The target is a LysR family transcriptional regulator from Pseudomonadota, possibly a single domain of it. Its site is a mostly helical surface with adjoining loops, and the binder is an antibody Fv.

Target sequence: MENDPRLSLRLHFDSLTFGRGKADLLQAIAEEGSISAAGRRLGMSYRRAWALVEEMNRHFRAPLVESARGGAGGGGAGLTDLGRAVLGEYRALESLVRGAPQLAALRDMLARK

Starting design: VH: EVQLQESGPSLVKPSQTLSLTCSVTGDSVTSRPWSWIRKFPGNKLEYMGYIFLDGRTYYHPSLKSRISITRDTSKNQYYLQLNSVTTEDTATYYCARYDGAYWGQGTSVTVSS VL: DIVLTQSPATLSVTPGDSVSLSCRASQSVDAYLHWYQQKSHESPRLLIKYSFIRVSGIPSRFSGSGSGTDFTLSINSVETEDFGMYFCQQDDGSLQTFGGGTKLEIK

Each chain is numbered sequentially. Residues marked heavy or light belong to the antibody, and all others to the target. The structures and outcomes here come from computation, not measurement. Each variant is built on and compared with the incumbent, the best design so far.

Light Ala31 only grazes the target's Gln27, and light Asp91 its Ser95. Could you check whether changing light alanine 31 to tyrosine and light aspartate 91 to asparagine gives a stronger predicted partner?

Result: No, an equivalent one, so the starting design stays. Light Tyr31 packs against Gln27 and Arg91, and light Asn91 hydrogen-bonds to Ser95. Light Tyr50 loses its own bond to Ser95, which may offset these gains.

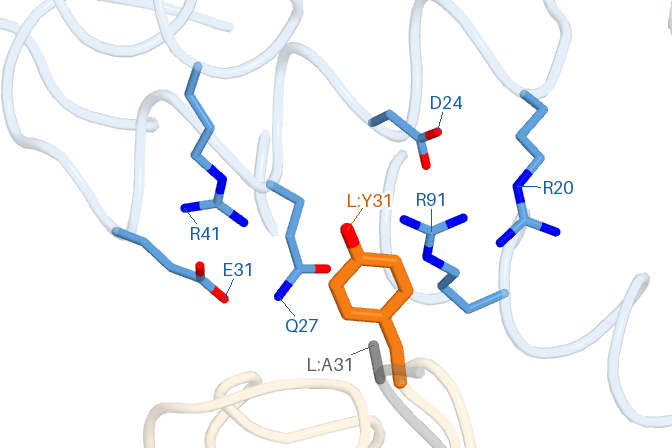
Light alanine 31 to tyrosine near Gln27 and Arg91, with the old side chain gray, the new one orange and target residues blue. Dashes in these pictures mark polar contacts in a single prediction; the description keeps to bonds found in a majority of the models.

Heavy Phe52 lies against Leu96, Gly99, Ala100 and Pro101, and heavy Arg56 against Pro101. Does changing heavy phenylalanine 52 to valine and heavy arginine 56 to alanine improve predicted binding?

Result: No, it makes it far worse, and no reliable pose emerges. Shrinking both side chains probably uncovers this nonpolar patch, though their separate effects are unknown.

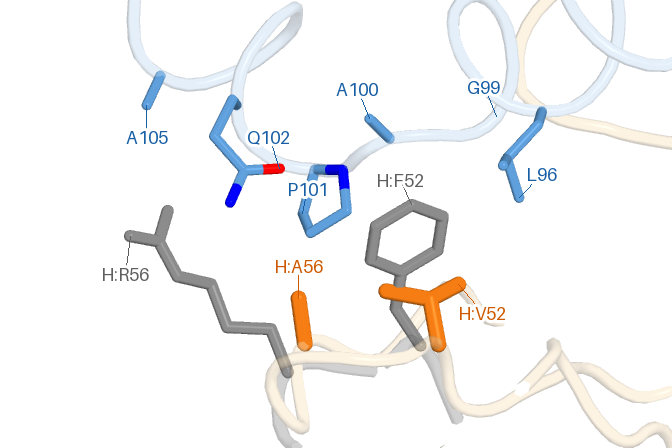
Heavy phenylalanine 52 to valine and arginine 56 to alanine, overlaid on the earlier pose near Leu96 and Pro101.

Heavy Tyr50 rests on Gly99 and hydrogen-bonds to its backbone, while heavy Asp54 hydrogen-bonds to Gln102. Does changing heavy tyrosine 50 to arginine and heavy aspartate 54 to threonine improve complementarity?

Result: No, predicted binding worsens sharply, and the antibody cannot be placed with confidence. Either edit could disrupt a hydrogen bond, and arginine may sit less snugly than a ring against glycine.

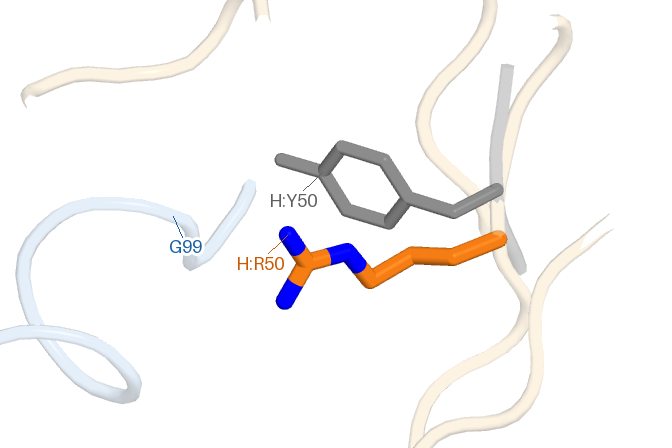
Heavy tyrosine 50 to arginine beside Gly99.

Heavy Pro33 touches Leu96. Light Tyr32 packs against Glu94 and Arg98 and hydrogen-bonds to Glu94. With heavy proline 33 to threonine and light tyrosine 32 to asparagine, does the variant lose or gain predicted affinity?

Result: It loses a great deal, leaving no trustworthy pose. Both edits replace rings with small polar groups, which plausibly weakens packing from both chains.

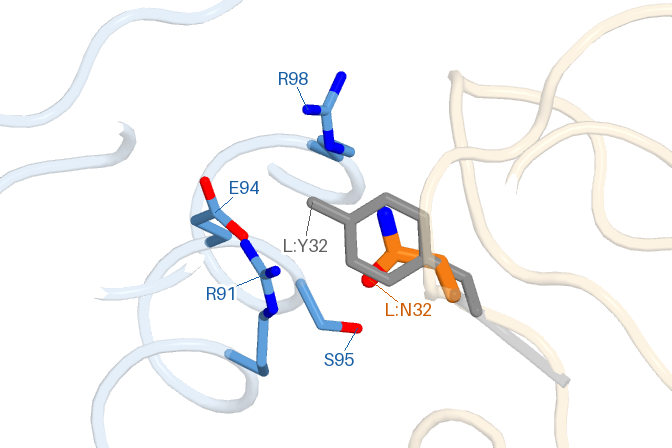
Light tyrosine 32 to asparagine near Glu94 and Arg98.

Light Asp92 forms a salt bridge with Arg98. Does changing light aspartate 92 to glutamate give the target a stronger predicted partner?

Result: No, about an equal one, and the incumbent stays. The longer acid keeps the salt bridge but approaches the like-charged Asp4, so its extra reach seems to bring no net benefit.

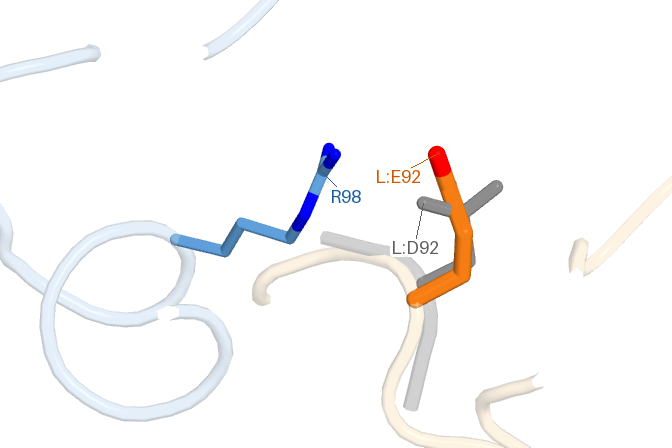
Light aspartate 92 to glutamate beside Arg98.

Heavy Tyr98, in CDR-H3, only brushes Ser95 and Gly99. Does changing heavy tyrosine 98 to phenylalanine improve predicted binding?

Result: Yes, and this variant becomes the incumbent. The ring brushes the same residues, so contacts do not explain the gain. Perhaps the hydroxyl was partly buried without a good partner.

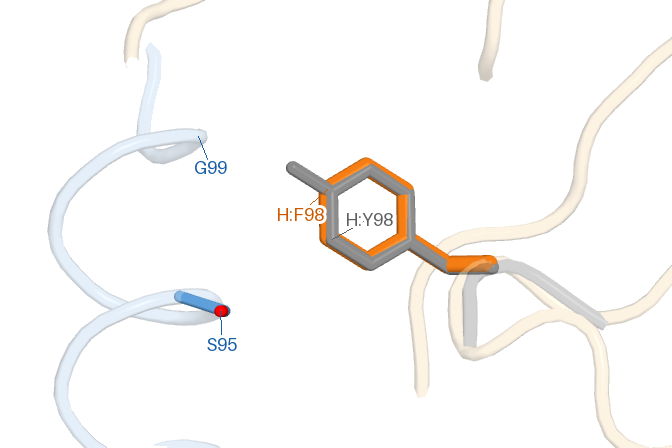
Heavy tyrosine 98 to phenylalanine near Ser95 and Gly99.

Light Tyr32 bonds to Glu94 and packs against it and Arg98, which also pairs with light Asp92. Does changing light tyrosine 32 to phenylalanine and light aspartate 92 to tyrosine improve complementarity?

Result: Yes, predicted binding improves, and both edits carry forward. Light Phe32 packs against Arg91 and Glu94, and light Tyr92 against Arg98. A hydrogen bond and a salt bridge disappear, suggesting that rings lying along these long charged side chains can outweigh exposed polar pairings. Neither edit can take the credit alone.

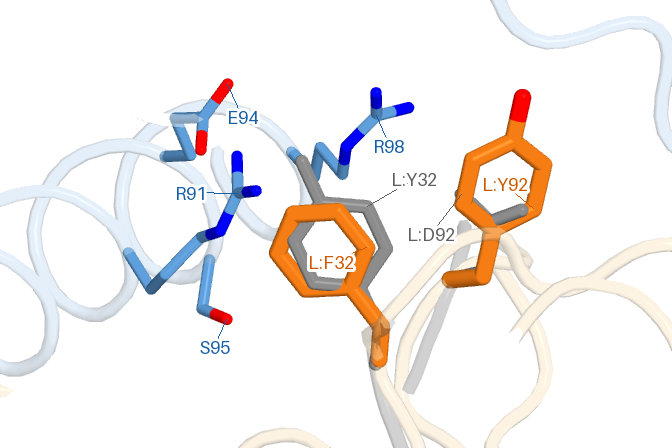
Light tyrosine 32 to phenylalanine and aspartate 92 to tyrosine near Arg91, Glu94 and Arg98.

Light Phe32 now rests against Arg91 and Glu94. With light phenylalanine 32 to glutamate, does the variant lose or gain predicted affinity?

Result: It loses heavily. Light Glu32 gains a hydrogen bond to Ser95 and a salt bridge with Arg98, but sits close to the negative Glu94, and light Tyr50 stops packing against Ser95. Repulsion and the missing ring probably cost more than the new bonds return.

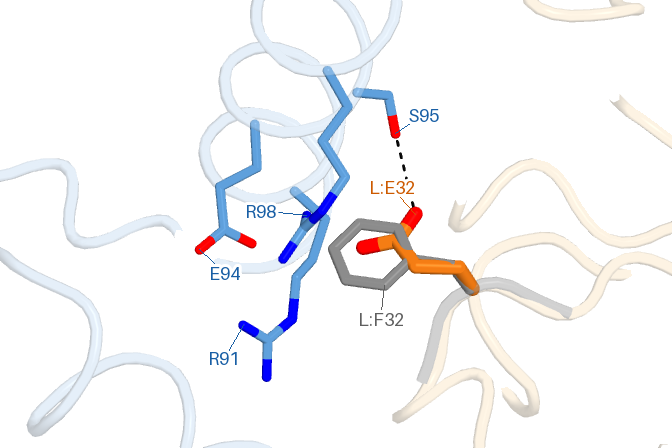
Light phenylalanine 32 to glutamate near Glu94, Ser95 and Arg98.

Heavy Asp54 hydrogen-bonds to Gln102, and light Ser94 to Asp4 through both side chain and backbone. Does changing heavy aspartate 54 to asparagine and light serine 94 to alanine give a stronger predicted partner?

Result: No, a weaker one. Heavy Asn54 merely grazes Gln102, and light Ala94 gives up Asp4 for a faint touch on Arg98. Light Phe32 adds packing against Arg98, apparently too little to replace the lost bonds.

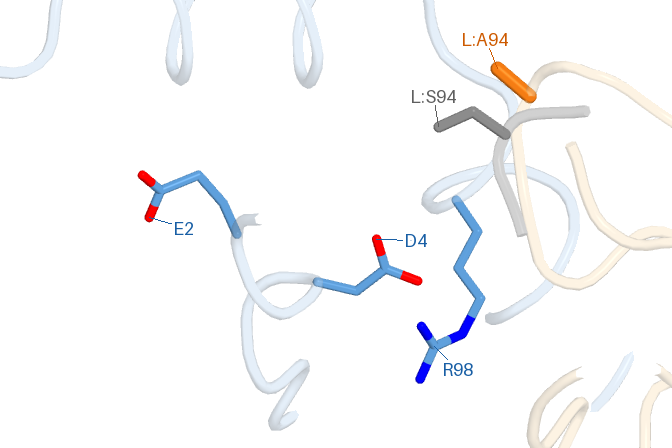
Light serine 94 to alanine near Asp4 and Arg98.

In the incumbent, heavy Asp54 retains its bond to Gln102. Does changing only heavy aspartate 54 to asparagine improve predicted binding?

Result: No, it makes it far worse. The hydrogen bond again fades to slight contact. The two residues are similar in size, so the charged carboxylate probably matters as the stronger acceptor for glutamine's amide. The contacts leave unclear why this edit fares worse alone than alongside light Ala94.

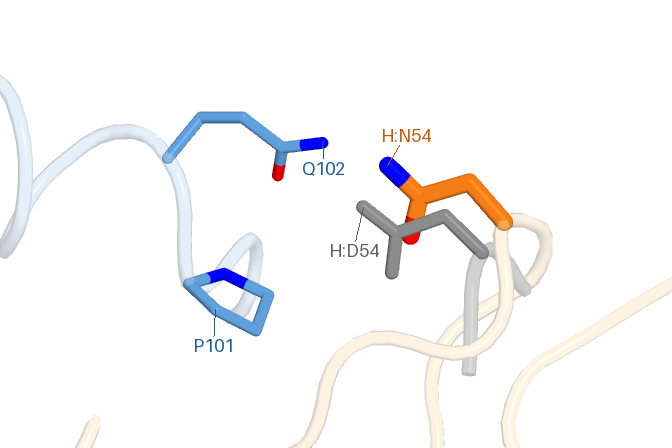
Heavy aspartate 54 to asparagine near Pro101 and Gln102.

Heavy Arg56 leans on Pro101, and light Phe52 nestles among Gln27, Ala30, Leu79 and Leu87. Does changing heavy arginine 56 to methionine and light phenylalanine 52 to asparagine improve complementarity?

Result: No, predicted binding is much worse, with no dependable pose. Asparagine seems poorly suited to a largely hydrophobic hollow, but the methionine may contribute too.

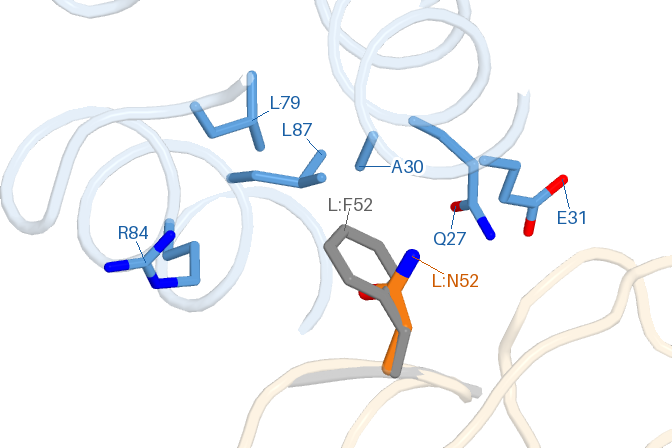
Light phenylalanine 52 to asparagine, overlaid on the earlier pose near Gln27, Ala30, Leu79 and Leu87.

Heavy Asp54 and heavy Arg56 meet Gln102 and Pro101, respectively. With heavy aspartate 54 to serine and heavy arginine 56 to tyrosine, does the variant lose or gain predicted affinity?

Result: It loses a lot, and its placement is uncertain. Serine lacks the carboxylate, which could suffice to explain the drop, so the tyrosine's own effect is unresolved.

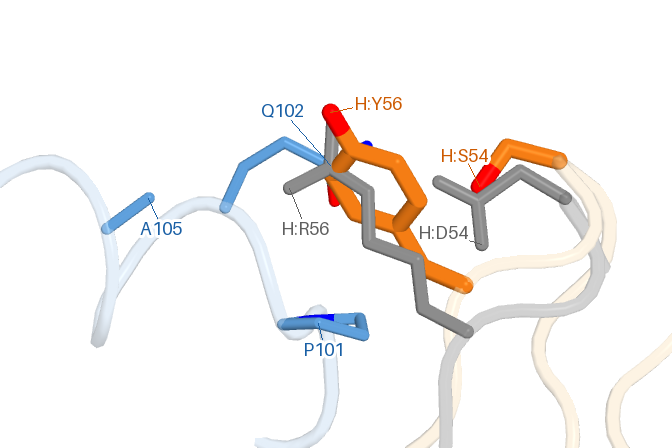
Heavy aspartate 54 to serine and arginine 56 to tyrosine near Pro101 and Gln102.

Neither heavy Arg32 nor heavy Tyr58 makes steady contact with the target. Does changing heavy arginine 32 to glutamine and heavy tyrosine 58 to valine give a stronger predicted partner?

Result: Yes, a stronger one, and both edits join the incumbent. Heavy Val58 packs against Pro101, where a compact nonpolar group may fit well. Heavy Gln32 still makes no steady contact, but an indirect contribution cannot be excluded.

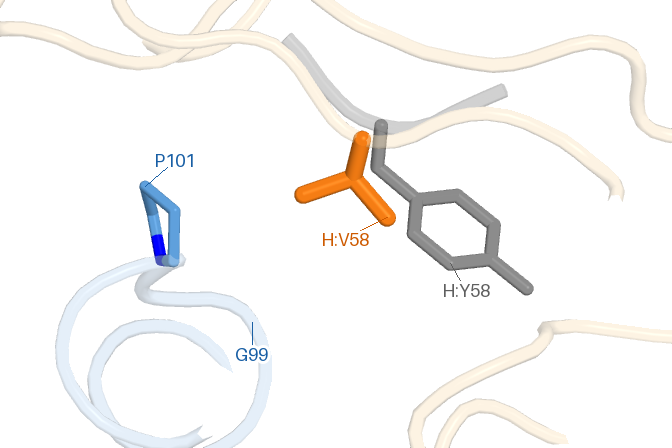
Heavy tyrosine 58 to valine near Gly99 and Pro101.

Heavy Asp54 bonds to Gln102, while light Gly93 just skims Asp4. Does changing heavy aspartate 54 to asparagine and light glycine 93 to threonine improve predicted binding?

Result: No, it makes it worse. Heavy Asn54 only brushes Pro101 and Gln102, and light Thr93 still skims Asp4. Light Ser67, in the framework, also loses a hydrogen bond to Arg41. The missing carboxylate is the likeliest cause, given that edit's effect alone.

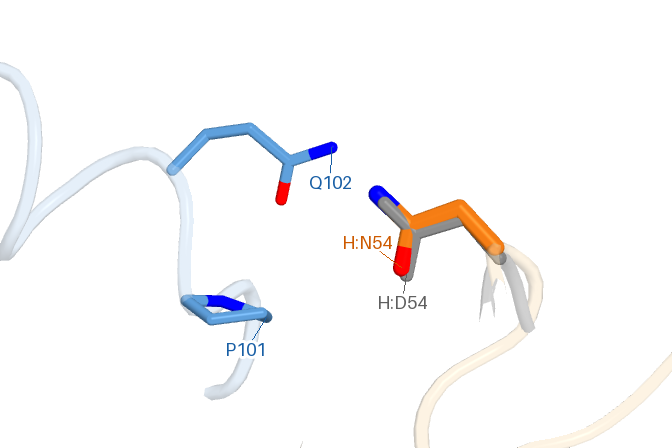
Heavy aspartate 54 to asparagine beside Pro101 and Gln102.

Heavy Tyr50 covers Gly99 and bonds to its backbone, and light Phe32 lies against Arg91 and Glu94. Does changing heavy tyrosine 50 to methionine and light phenylalanine 32 to tyrosine improve complementarity?

Result: No, predicted binding worsens. Light Tyr32 regains the Glu94 bond and Arg98 packing, heavy Phe98 packs against Ser95, and light Tyr50 bonds to the Arg91 backbone. However, heavy Met50 hardly reaches Gly99 or Pro101, and heavy Phe52 also stops packing against Gly99. That loosened grip may outweigh the gains, though the edits are not separated.

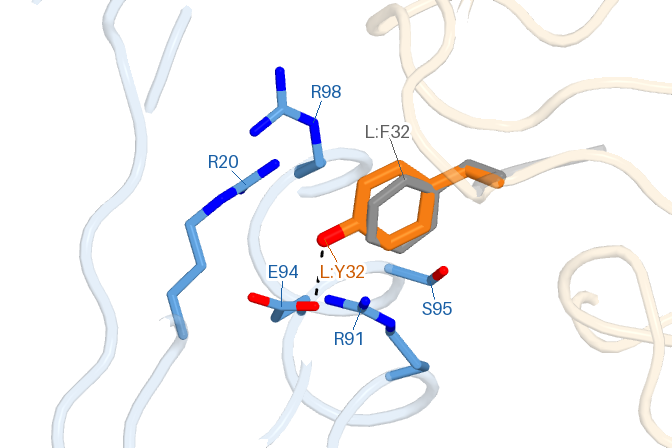
Light phenylalanine 32 to tyrosine near Arg91, Glu94 and Arg98.

Heavy Asp54 holds Gln102, and light Phe52 contacts Gln27, Ala30, Leu79 and Leu87. With heavy aspartate 54 to lysine and light phenylalanine 52 to tryptophan, does the variant lose or gain predicted affinity?

Result: It loses substantially. Heavy Lys54, which cannot accept a side-chain hydrogen bond, makes no steady contact, probably accounting for part of the drop. Light Trp52 keeps the old contacts and adds Arg84, while light Ser67 loses its bond to Arg41.

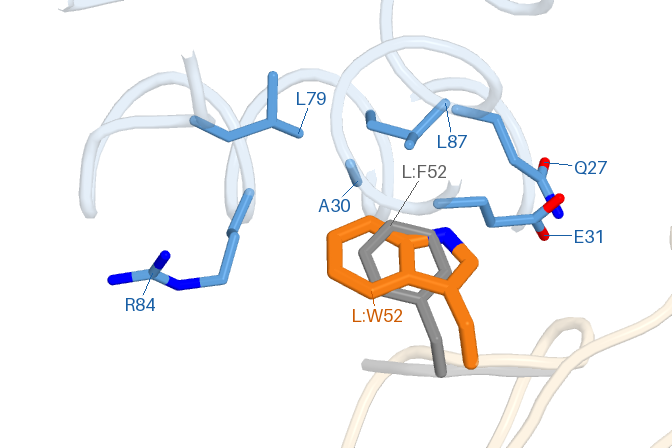
Light phenylalanine 52 to tryptophan near Ala30, Leu79, Arg84 and Leu87.

The incumbent's light Phe52 still sits among Gln27, Ala30, Leu79 and Leu87. Does changing only light phenylalanine 52 to tryptophan give a stronger predicted partner?

Result: No, a weaker one, though less so than with heavy Lys54. The larger ring again reaches Arg84, and the bond from light Ser67 to Arg41 again disappears. Its bulk may nudge the light chain out of position.

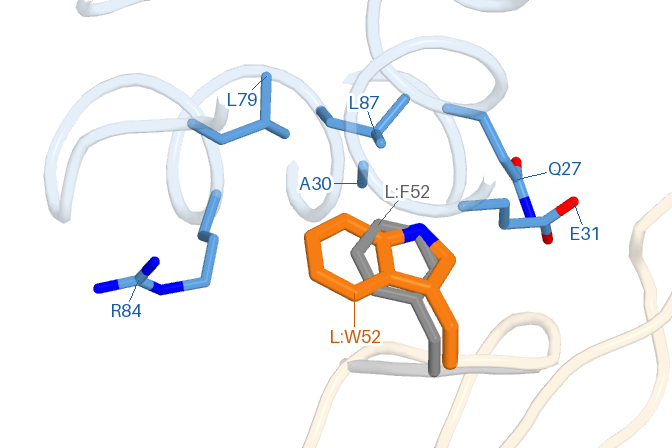
Light phenylalanine 52 to tryptophan among Gln27, Ala30, Leu79, Arg84 and Leu87.

The best design overall carries heavy arginine 32 to glutamine, tyrosine 58 to valine and tyrosine 98 to phenylalanine, plus light tyrosine 32 to phenylalanine and aspartate 92 to tyrosine. It is predicted to bind far better than the start, with a confidently modelled interface.

Final design: VH: EVQLQESGPSLVKPSQTLSLTCSVTGDSVTSQPWSWIRKFPGNKLEYMGYIFLDGRTVYHPSLKSRISITRDTSKNQYYLQLNSVTTEDTATYYCARFDGAYWGQGTSVTVSS VL: DIVLTQSPATLSVTPGDSVSLSCRASQSVDAFLHWYQQKSHESPRLLIKYSFIRVSGIPSRFSGSGSGTDFTLSINSVETEDFGMYFCQQDYGSLQTFGGGTKLEIK

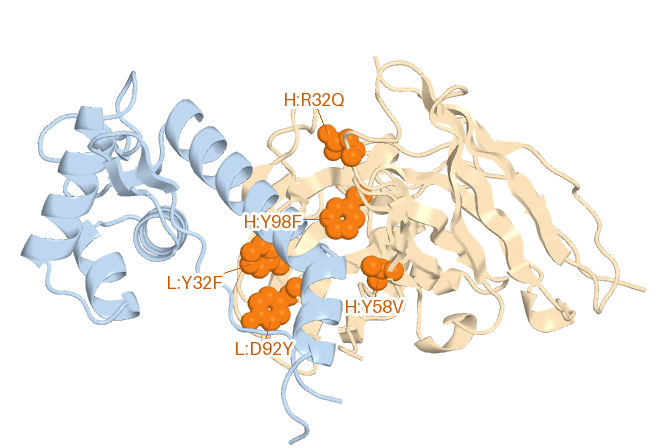
The final complex, with the target pale blue, the binder pale orange and side chains that differ from the start as orange spheres.

What does this target want from a binder? From the heavy chain, the predictions favor close packing from Leu96 to Pro101, supplied by heavy Pro33, Tyr50, Phe52, Arg56 and Val58, with heavy Tyr50 also bonding to the Gly99 backbone. These positions are only edited in pairs, so their individual importance is less certain. Single edits support aspartate at heavy 54, facing Gln102, and phenylalanine at heavy 98.

From the light chain, the predictions favor aromatic rings: light Phe32 and Tyr92 along Arg91, Glu94 and Arg98, and light Phe52 against Leu79 and Leu87. Hydrogen bonds complete the modelled interface, from light Tyr50 and Asp91 to Ser95, light Ser67 to Arg41, and light Ser94 to Asp4.

The predictions argue against replacing heavy Asp54, putting an acid at light 32 beside Glu94, enlarging light Phe52 to tryptophan, or trading interface rings for small side chains.